Swapping side chains in a minibinder against an IrrE N-terminal-like protein

A surface made of a strand edge, a glycine-rich loop and scattered charges poses an awkward chemical problem. Its polar groups are comfortable in water, so a binder must replace the hydrogen bonds it displaces while fitting closely against the backbone. Our target, an IrrE N-terminal-like domain-containing protein from Streptomycetaceae, offers such a surface to a 63-residue minibinder. Every structure and binding outcome here comes from computation rather than experiment.

Target sequence: MPVAAAVAGLSYDPHAELDRMGIPVLRRWLRDTWGIWSPTHRAVVVADGLTPVEERCVLAHELEHILAGDSGCGGAAGLHAERLAELRAARKLIALSDWARARQWAADEYELAAELNVTTWVLRARHADLQGGAQWLPGTSKIAG

Starting binder: FRRPTQEADGLPSNYDYLSAEIRRAVRSGEDPTELIEDIVVVVNTAIDLAEILREIDEGRLAR

In silico complex, binder last:
Amino acid sequence: MPVAAAVAGLSYDPHAELDRMGIPVLRRWLRDTWGIWSPTHRAVVVADGLTPVEERCVLAHELEHILAGDSGCGGAAGLHAERLAELRAARKLIALSDWARARQWAADEYELAAELNVTTWVLRARHADLQGGAQWLPGTSKIAG
Amino acid sequence: FRRPTQEADGLPSNYDYLSAEIRRAVRSGEDPTELIEDIVVVVNTAIDLAEILREIDEGRLAR
């Protein structure tokens, strides 16, 4: 039987996805990072003290590493993997239709991020994605930086 | 680049890489400050992980 399509946008719940995969999420005080993924223990640790929105975004980011099978290689390959995880998470967290709707009403970047239930860095990643694919619709004719 | 999260299996190789880069910077007279800040993150993450694993081994977390 086909699996239901992955939810995206405001209904996307990375905590529920991790739970469905059997991956526990532990909350602990962390010195210098917001999250740790341990493939060996199959567990995610997320920092204490994050807002619910921040935790949502951190878990979405970790989930993309897990789904891609990333191993934590450093250097250029590691930077590329991080950029891909950030992009994929932002695409799941912010559906294009929700972006278009929220832009009609939000007065600034902070209000837009709040309306979309994401951190500003996720918002900026999605915005850059839409600008970086700048002409994702050939009919617009514009490629602006 | 901002890195909000760390992957546990990568911590040793990140440490080795950064340690080597710090030695090179010192030998060449370059400022190693940013590299030192980076390796501190790696070390602190390893400490956090070790503490969490010890808590799990010594006391079972219910639920």

At the start, binder residues 4 to 8, which include a short strand, run along target Thr33 to Trp37. The binder's first helix begins beside target Pro39 and Thr40, and its second crosses target Arg28 to Asp32. Each step makes one or more swaps in the working design, the best binder so far, and is judged against it.

With p.Asn14Gln, predicted affinity for the target increases. In the binder's first helix, Asn14 only grazes target Gly74, while the longer Gln also brushes Gly75, and binder Glu7 gains contact with target Ser71. Extra reach may suit an amide facing this loop, though such light contacts explain little. Gln14 enters the working design.

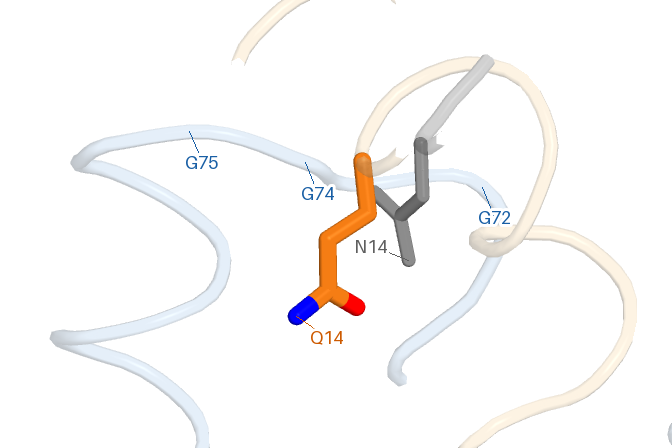
The p.Asn14Gln swap beside target Gly72, Gly74 and Gly75, with the old side chain gray, the new one orange and target residues blue. Only one of the repeated predictions is pictured each time, with dashes for its possible hydrogen bonds; the text counts only contacts that most of the models share.

Next, p.Asp48Trp is predicted to bind far more weakly than the working design. Asp48, in the second helix, rests against target Leu30 and Arg31, with a hydrogen bond to the Arg31 backbone and a salt bridge to its side chain. With Trp, the complex cannot be modelled reliably. A bulky, neutral ring probably cannot replace that compact polar fit, and Asp48 stays.

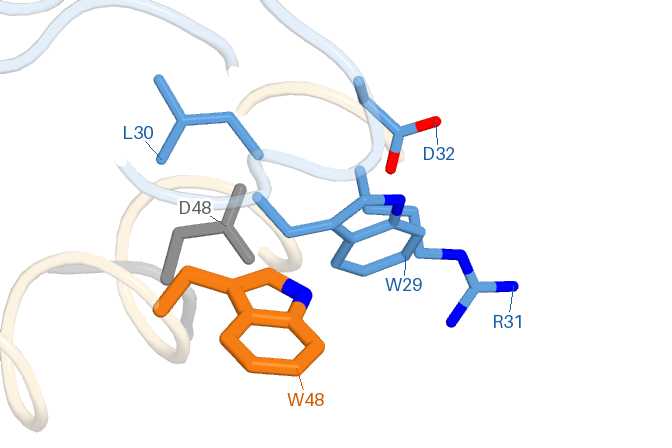
The p.Asp48Trp swap with target Trp29, Leu30, Arg31 and Asp32.

In the p.Thr5Ser variant, modelled binding is about as strong as in the working design. On the binder's strand, Thr5 touches target Gly35, His61 and Glu62 and hydrogen-bonds to His61. Ser keeps the His61 contact and bonds to Glu62 instead. Either small hydroxyl side chain seems able to find a partner here. Thr5 is retained.

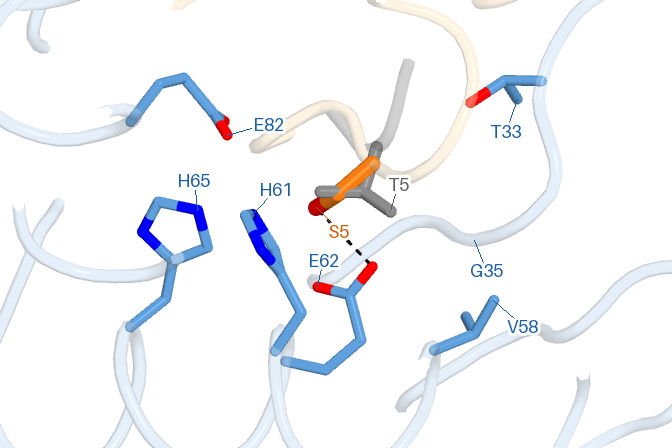
The p.Thr5Ser swap among target residues including Gly35, His61 and Glu62.

Following p.Pro4Asn + p.Thr5Leu, predicted affinity decreases. Binder Pro4 hydrogen-bonds through its backbone to target Thr33 and Trp34, whereas Asn only skims the area. Leu5 picks up a backbone bond to Thr33 but loses the Gly35, His61 and Glu62 contacts. The strand's fit appears disturbed, though neither swap can be blamed alone. Both are dropped.

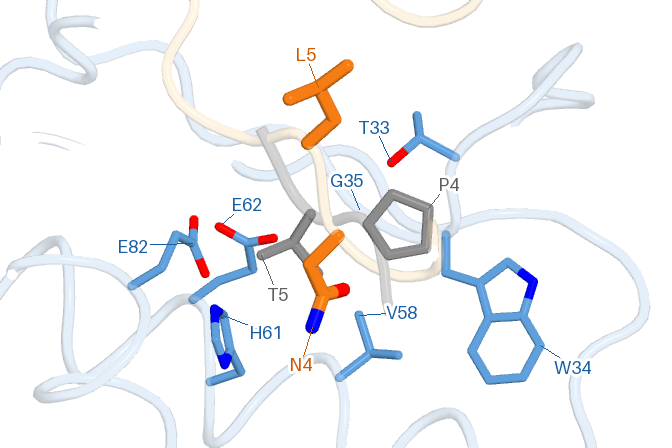
The p.Pro4Asn + p.Thr5Leu swaps with target residues including Thr33, Trp34, His61 and Glu62.

Against the working design, p.Pro4Tyr is computed to be stronger. Tyr keeps the backbone bonds to target Thr33 and Trp34, adds one to Gly35, and lies against Trp34. Farther away, binder Tyr17 meets target Gly74 and binder Ile47 meets target Arg31. An aromatic surface combined with intact backbone pairing plausibly explains the gain. Tyr4 is carried forward.

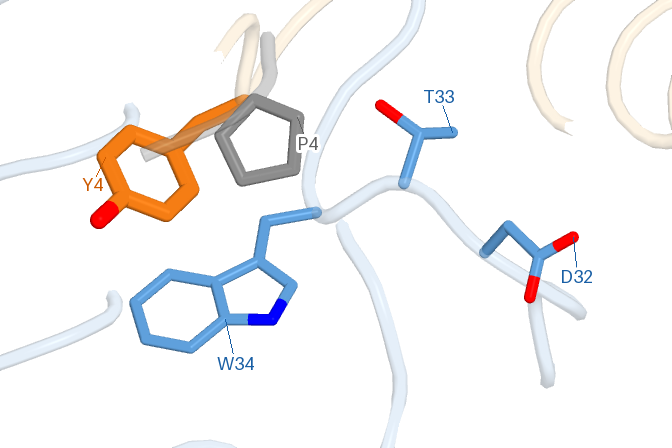
The p.Pro4Tyr swap beside target Asp32, Thr33 and Trp34.

In the p.Gln6Met variant, predicted binding is weaker. Both residues pair through the backbone with target Gly35 and Trp37, and Met adds contact with Thr33. However, binder Tyr4 loses its bond to Thr33, and the newly gained Tyr17 and Ile47 contacts disappear. The local hydrophobic gain may be offset by a shift elsewhere. Gln6 stays.

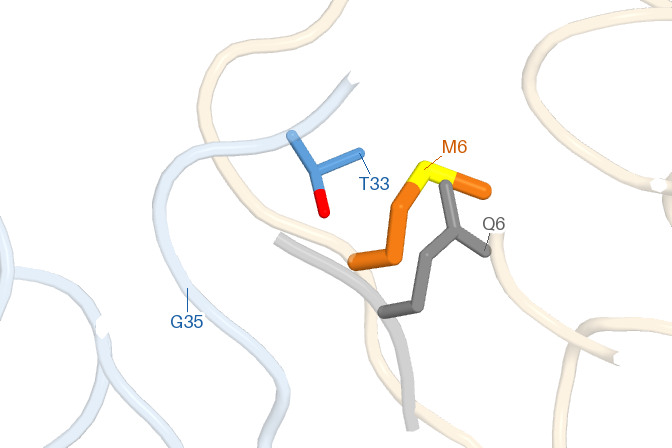
The p.Gln6Met swap beside target Thr33 and Gly35.

With p.Phe1Pro + p.Glu7Asn + p.Val41Glu, modelled affinity decreases. Binder position 1 has no lasting contact either way. Asn7 keeps Glu7's contact with target Pro39, trades Gly72 for Ser71, and hydrogen-bonds to the Asp70 backbone. Binder Glu41, like Val, sits against target Asp32, which brings like charges together. That repulsion is a possible cause, but it is not tested separately. All three swaps are discarded.

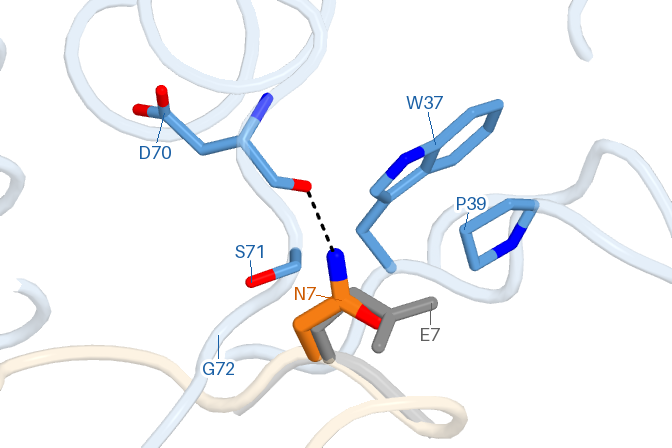
The p.Glu7Asn swap with target Trp37, Pro39, Asp70, Ser71 and Gly72.

The combination p.Phe1Pro + p.Thr5Ser + p.Gln6Met is predicted to be roughly equivalent to the working design. Binder Pro1 stays clear of the target, Ser5 again bonds to target Glu62, and Met6 touches target Thr33 while preserving the strand pairing. Binder Tyr4 again loses its Thr33 bond, so that loss does not by itself dictate the outcome. The cost of Met6 seems to depend on its context. The working design is unchanged.

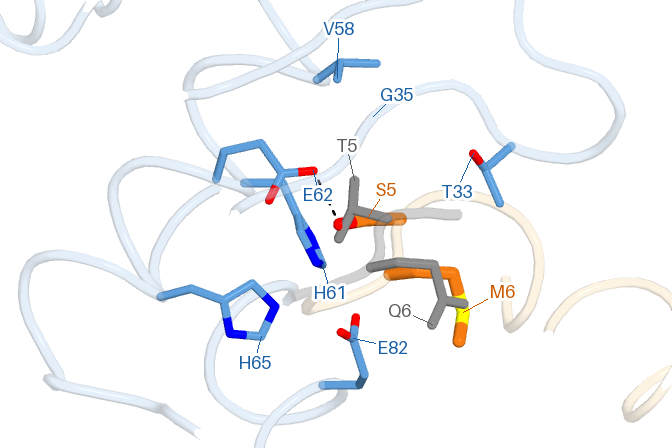
The p.Thr5Ser + p.Gln6Met swaps with target residues including Thr33, Gly35, His61 and Glu62.

In the p.Asp9Ile variant, computed binding is weaker. Asp9, early in the first helix, touches target Pro39 and hydrogen-bonds to Thr40. Ile touches Pro39 and Ser71 but has no polar group for Thr40, and binder Tyr4 loses its backbone bond to target Gly35. This spot seems to need a hydrogen-bond partner more than added hydrophobic surface. Asp9 stays.

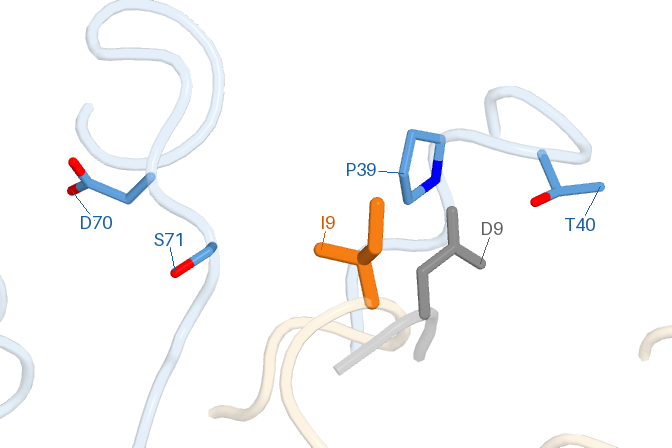
The p.Asp9Ile swap with target Pro39, Thr40, Asp70 and Ser71.

After p.Val40Thr, predicted affinity is essentially maintained. Both of these similarly shaped side chains, on the binder's second helix, only graze target Asp32. A few contacts come and go elsewhere, but the new hydroxyl finds no target partner, as one might expect at the rim of an interface. Val40 is retained.

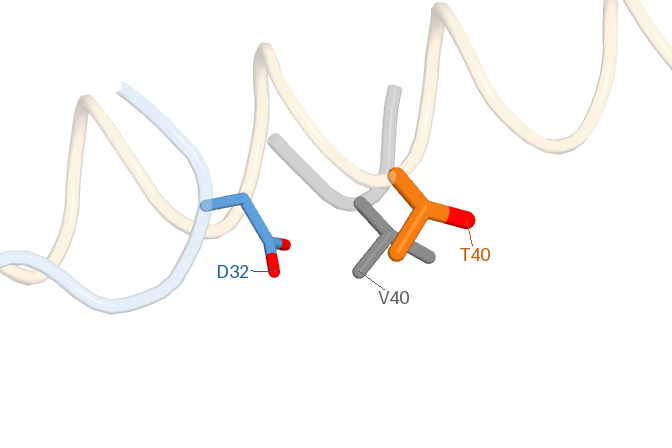
The p.Val40Thr swap beside target Asp32.

Compared with the working design, p.Gly10Arg + p.Gln14Arg + p.Val41Phe is predicted to be far weaker. Where binder Gly10 brushes target Ser71 and Gly72, Arg touches Gly72 and bonds to the Gly78 backbone. Binder Gln14 hydrogen-bonds to the Gly72 backbone in the working design, but Arg14 holds no lasting contact. Binder Phe41 stays against target Asp32. The larger side chains may unsettle the fit along the loop, although their effects cannot be separated. None is kept.

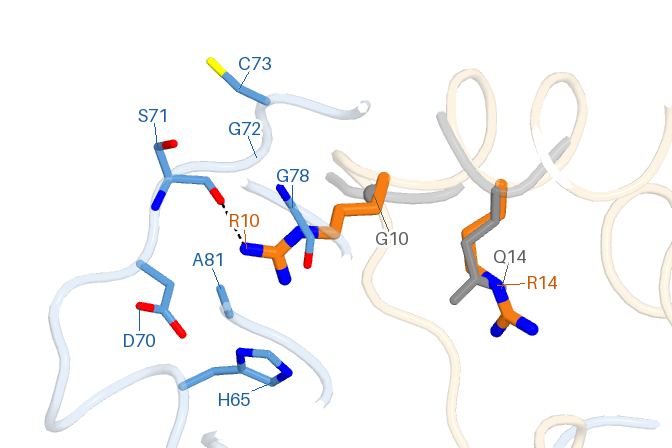
The p.Gly10Arg + p.Gln14Arg swaps, with the old binder laid onto the new pose, near target residues including Ser71, Gly72 and Gly78.

In the p.Val41Arg variant, modelled binding is weaker. Binder Arg41 keeps Val's contact with target Asp32 and adds a hydrogen bond to its backbone, but forms no salt bridge. These contacts do not explain the decline, and they show that an opposite charge nearby is no guarantee of benefit. Val41 stays.

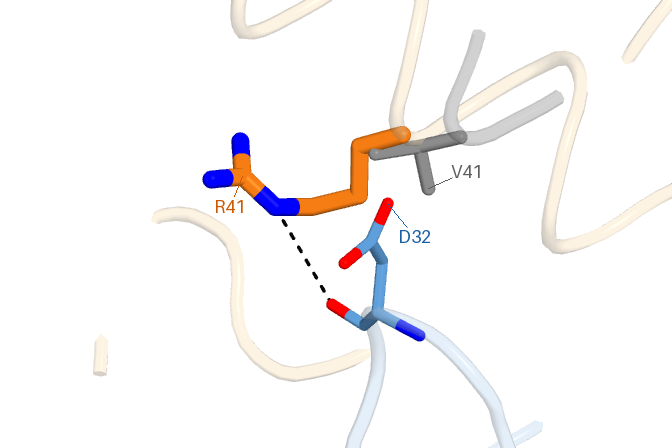
The p.Val41Arg swap beside target Asp32.

With p.Glu7Asn + p.Gly10Gln + p.Arg63Leu, predicted affinity increases. Binder Asn7 keeps target Pro39 but leaves Gly72, while Gln10 settles against target Ser71 and Gly72. At the binder's tail, Arg63 has no lasting contact, whereas Leu63 meets target Leu26 and is joined there by binder Leu61. Binder Asp9 and Tyr17 also gain bonds to the backbone of target Thr40 and Gly75, respectively. The leucine cluster is a plausible contributor, but credit belongs to the set, and all three swaps are carried forward.

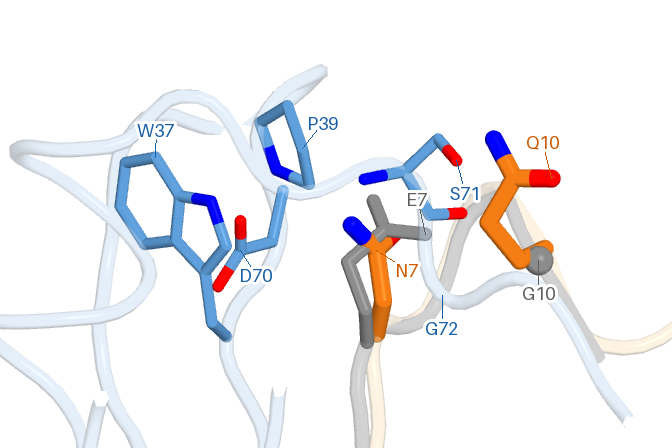
The p.Glu7Asn + p.Gly10Gln swaps with target Trp37, Pro39, Asp70, Ser71 and Gly72.

Set against this working design, p.Arg2Met + p.Asp9Glu + p.Gln14Tyr is computed to be far weaker. Binder position 2 gives up a faint contact with target Leu79. Glu9 still bonds to the side chain of target Thr40 but no longer to its backbone. Tyr14 loses Gln's bond to target Gly72 and merely skims Gly74 and Gly75, while binder Tyr17 loses its Gly75 bond. Together these losses suggest that the length and shape of the polar side chains matter. The swaps are dropped.

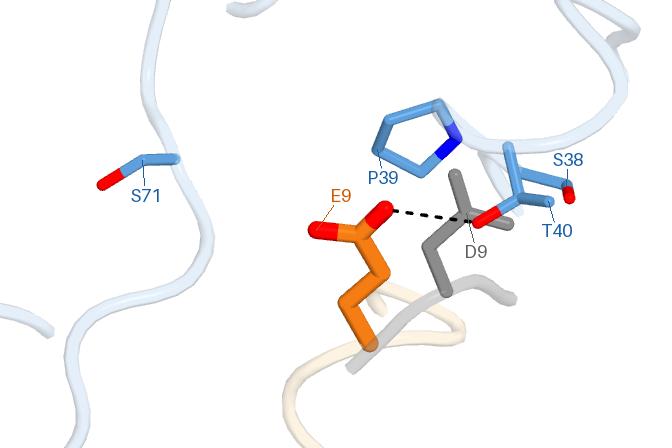
The p.Asp9Glu swap with target Ser38, Pro39, Thr40 and Ser71.

In the p.Asn7Leu + p.Ala8Val + p.Val40Lys variant, predicted binding is far weaker. Binder position 7 moves from target Pro39 to Trp37 and His65. Val8 keeps Ala's backbone pairing with target Trp37 and contact with Ser38, and binder Lys40 still only grazes target Asp32. Binder Asp9, however, loses its hydrogen bonds to target Thr40. Added bulk at positions 7 and 8 may displace it, though no single swap is isolated. None is kept.

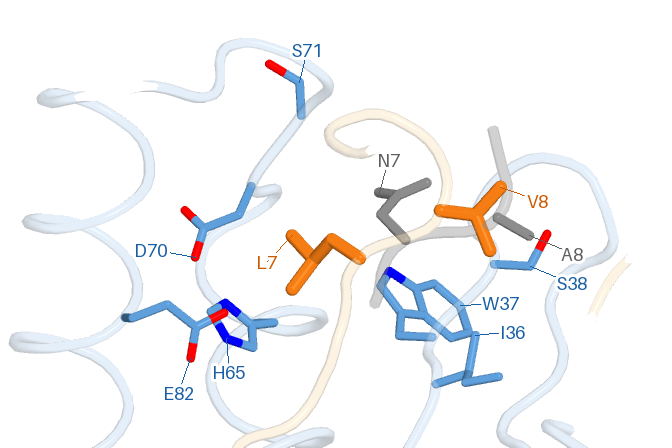
The p.Asn7Leu + p.Ala8Val swaps with target residues including Trp37, Ser38 and His65.

Following p.Ile47Leu, modelled affinity is about the same. Either isomer on the binder's second helix leans on target Arg31, and nothing changes elsewhere. This contact seems indifferent to where the side chain branches. Ile47 stays.

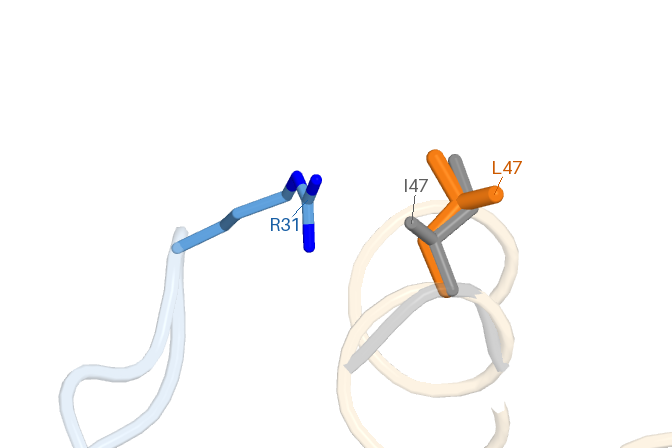
The p.Ile47Leu swap beside target Arg31.

Relative to the working design, p.Gln10Ala + p.Glu55Asp is predicted to be stronger. Binder Ala10 gives up Gln's contact with target Ser71 but keeps Gly72, and binder Asp55 preserves Glu's salt bridge to target Arg28. Shorter side chains may hold these contacts with less loss of flexibility, though the contacts themselves offer no clear explanation. Both swaps are adopted.

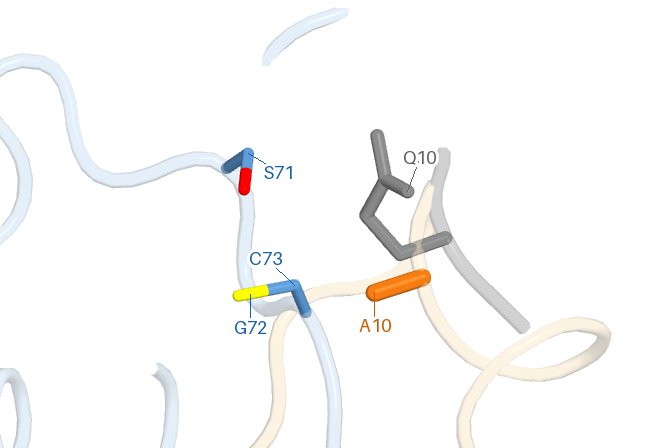
The p.Gln10Ala swap beside target Ser71, Gly72 and Cys73.

That last working design is the best overall. It carries p.Pro4Tyr + p.Glu7Asn + p.Gly10Ala + p.Asn14Gln + p.Glu55Asp + p.Arg63Leu and is predicted to bind far better than the start, with a confidently modelled interface.

Final binder: FRRYTQNADALPSQYDYLSAEIRRAVRSGEDPTELIEDIVVVVNTAIDLAEILRDIDEGRLAL

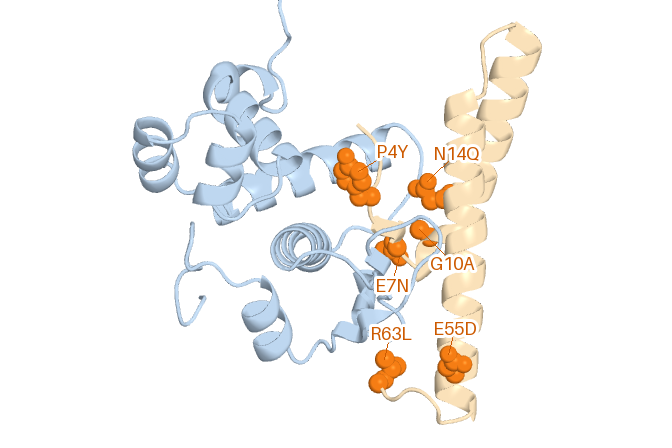
The whole final complex, with the target pale blue, the binder pale orange and side chains that differ from the start as orange spheres.

The predictions favor a binder whose residues 4 to 8 keep their backbone bonds along target Thr33 to Trp37. They favor Tyr at position 4, which finishes against target Trp121, a small hydroxyl side chain at 5, and Gln at 6. Binder Asp9 should keep its hydrogen bonds to target Thr40. Along the target's glycine-rich loop, Gln14 supplies an amide for backbone bonding, accompanied in the best design by Asn7, Ala10 and Tyr17. On the second helix, the predictions favor Asp48 at target Arg31, with Glu51 and Asp55 also pairing with target Arg31 and Arg28, respectively. Binder Leu61 and Leu63 provide hydrophobic cover for target Leu26, while positions 40 and 47 tolerate conservative swaps.

The predictions argue most clearly against Trp at binder position 48, Ile at 9 and Arg at 41. Arg or Tyr at 14 and larger hydrophobic residues at 5, 7 and 8 also deserve caution, although they appear only in combinations, where the blame cannot be divided.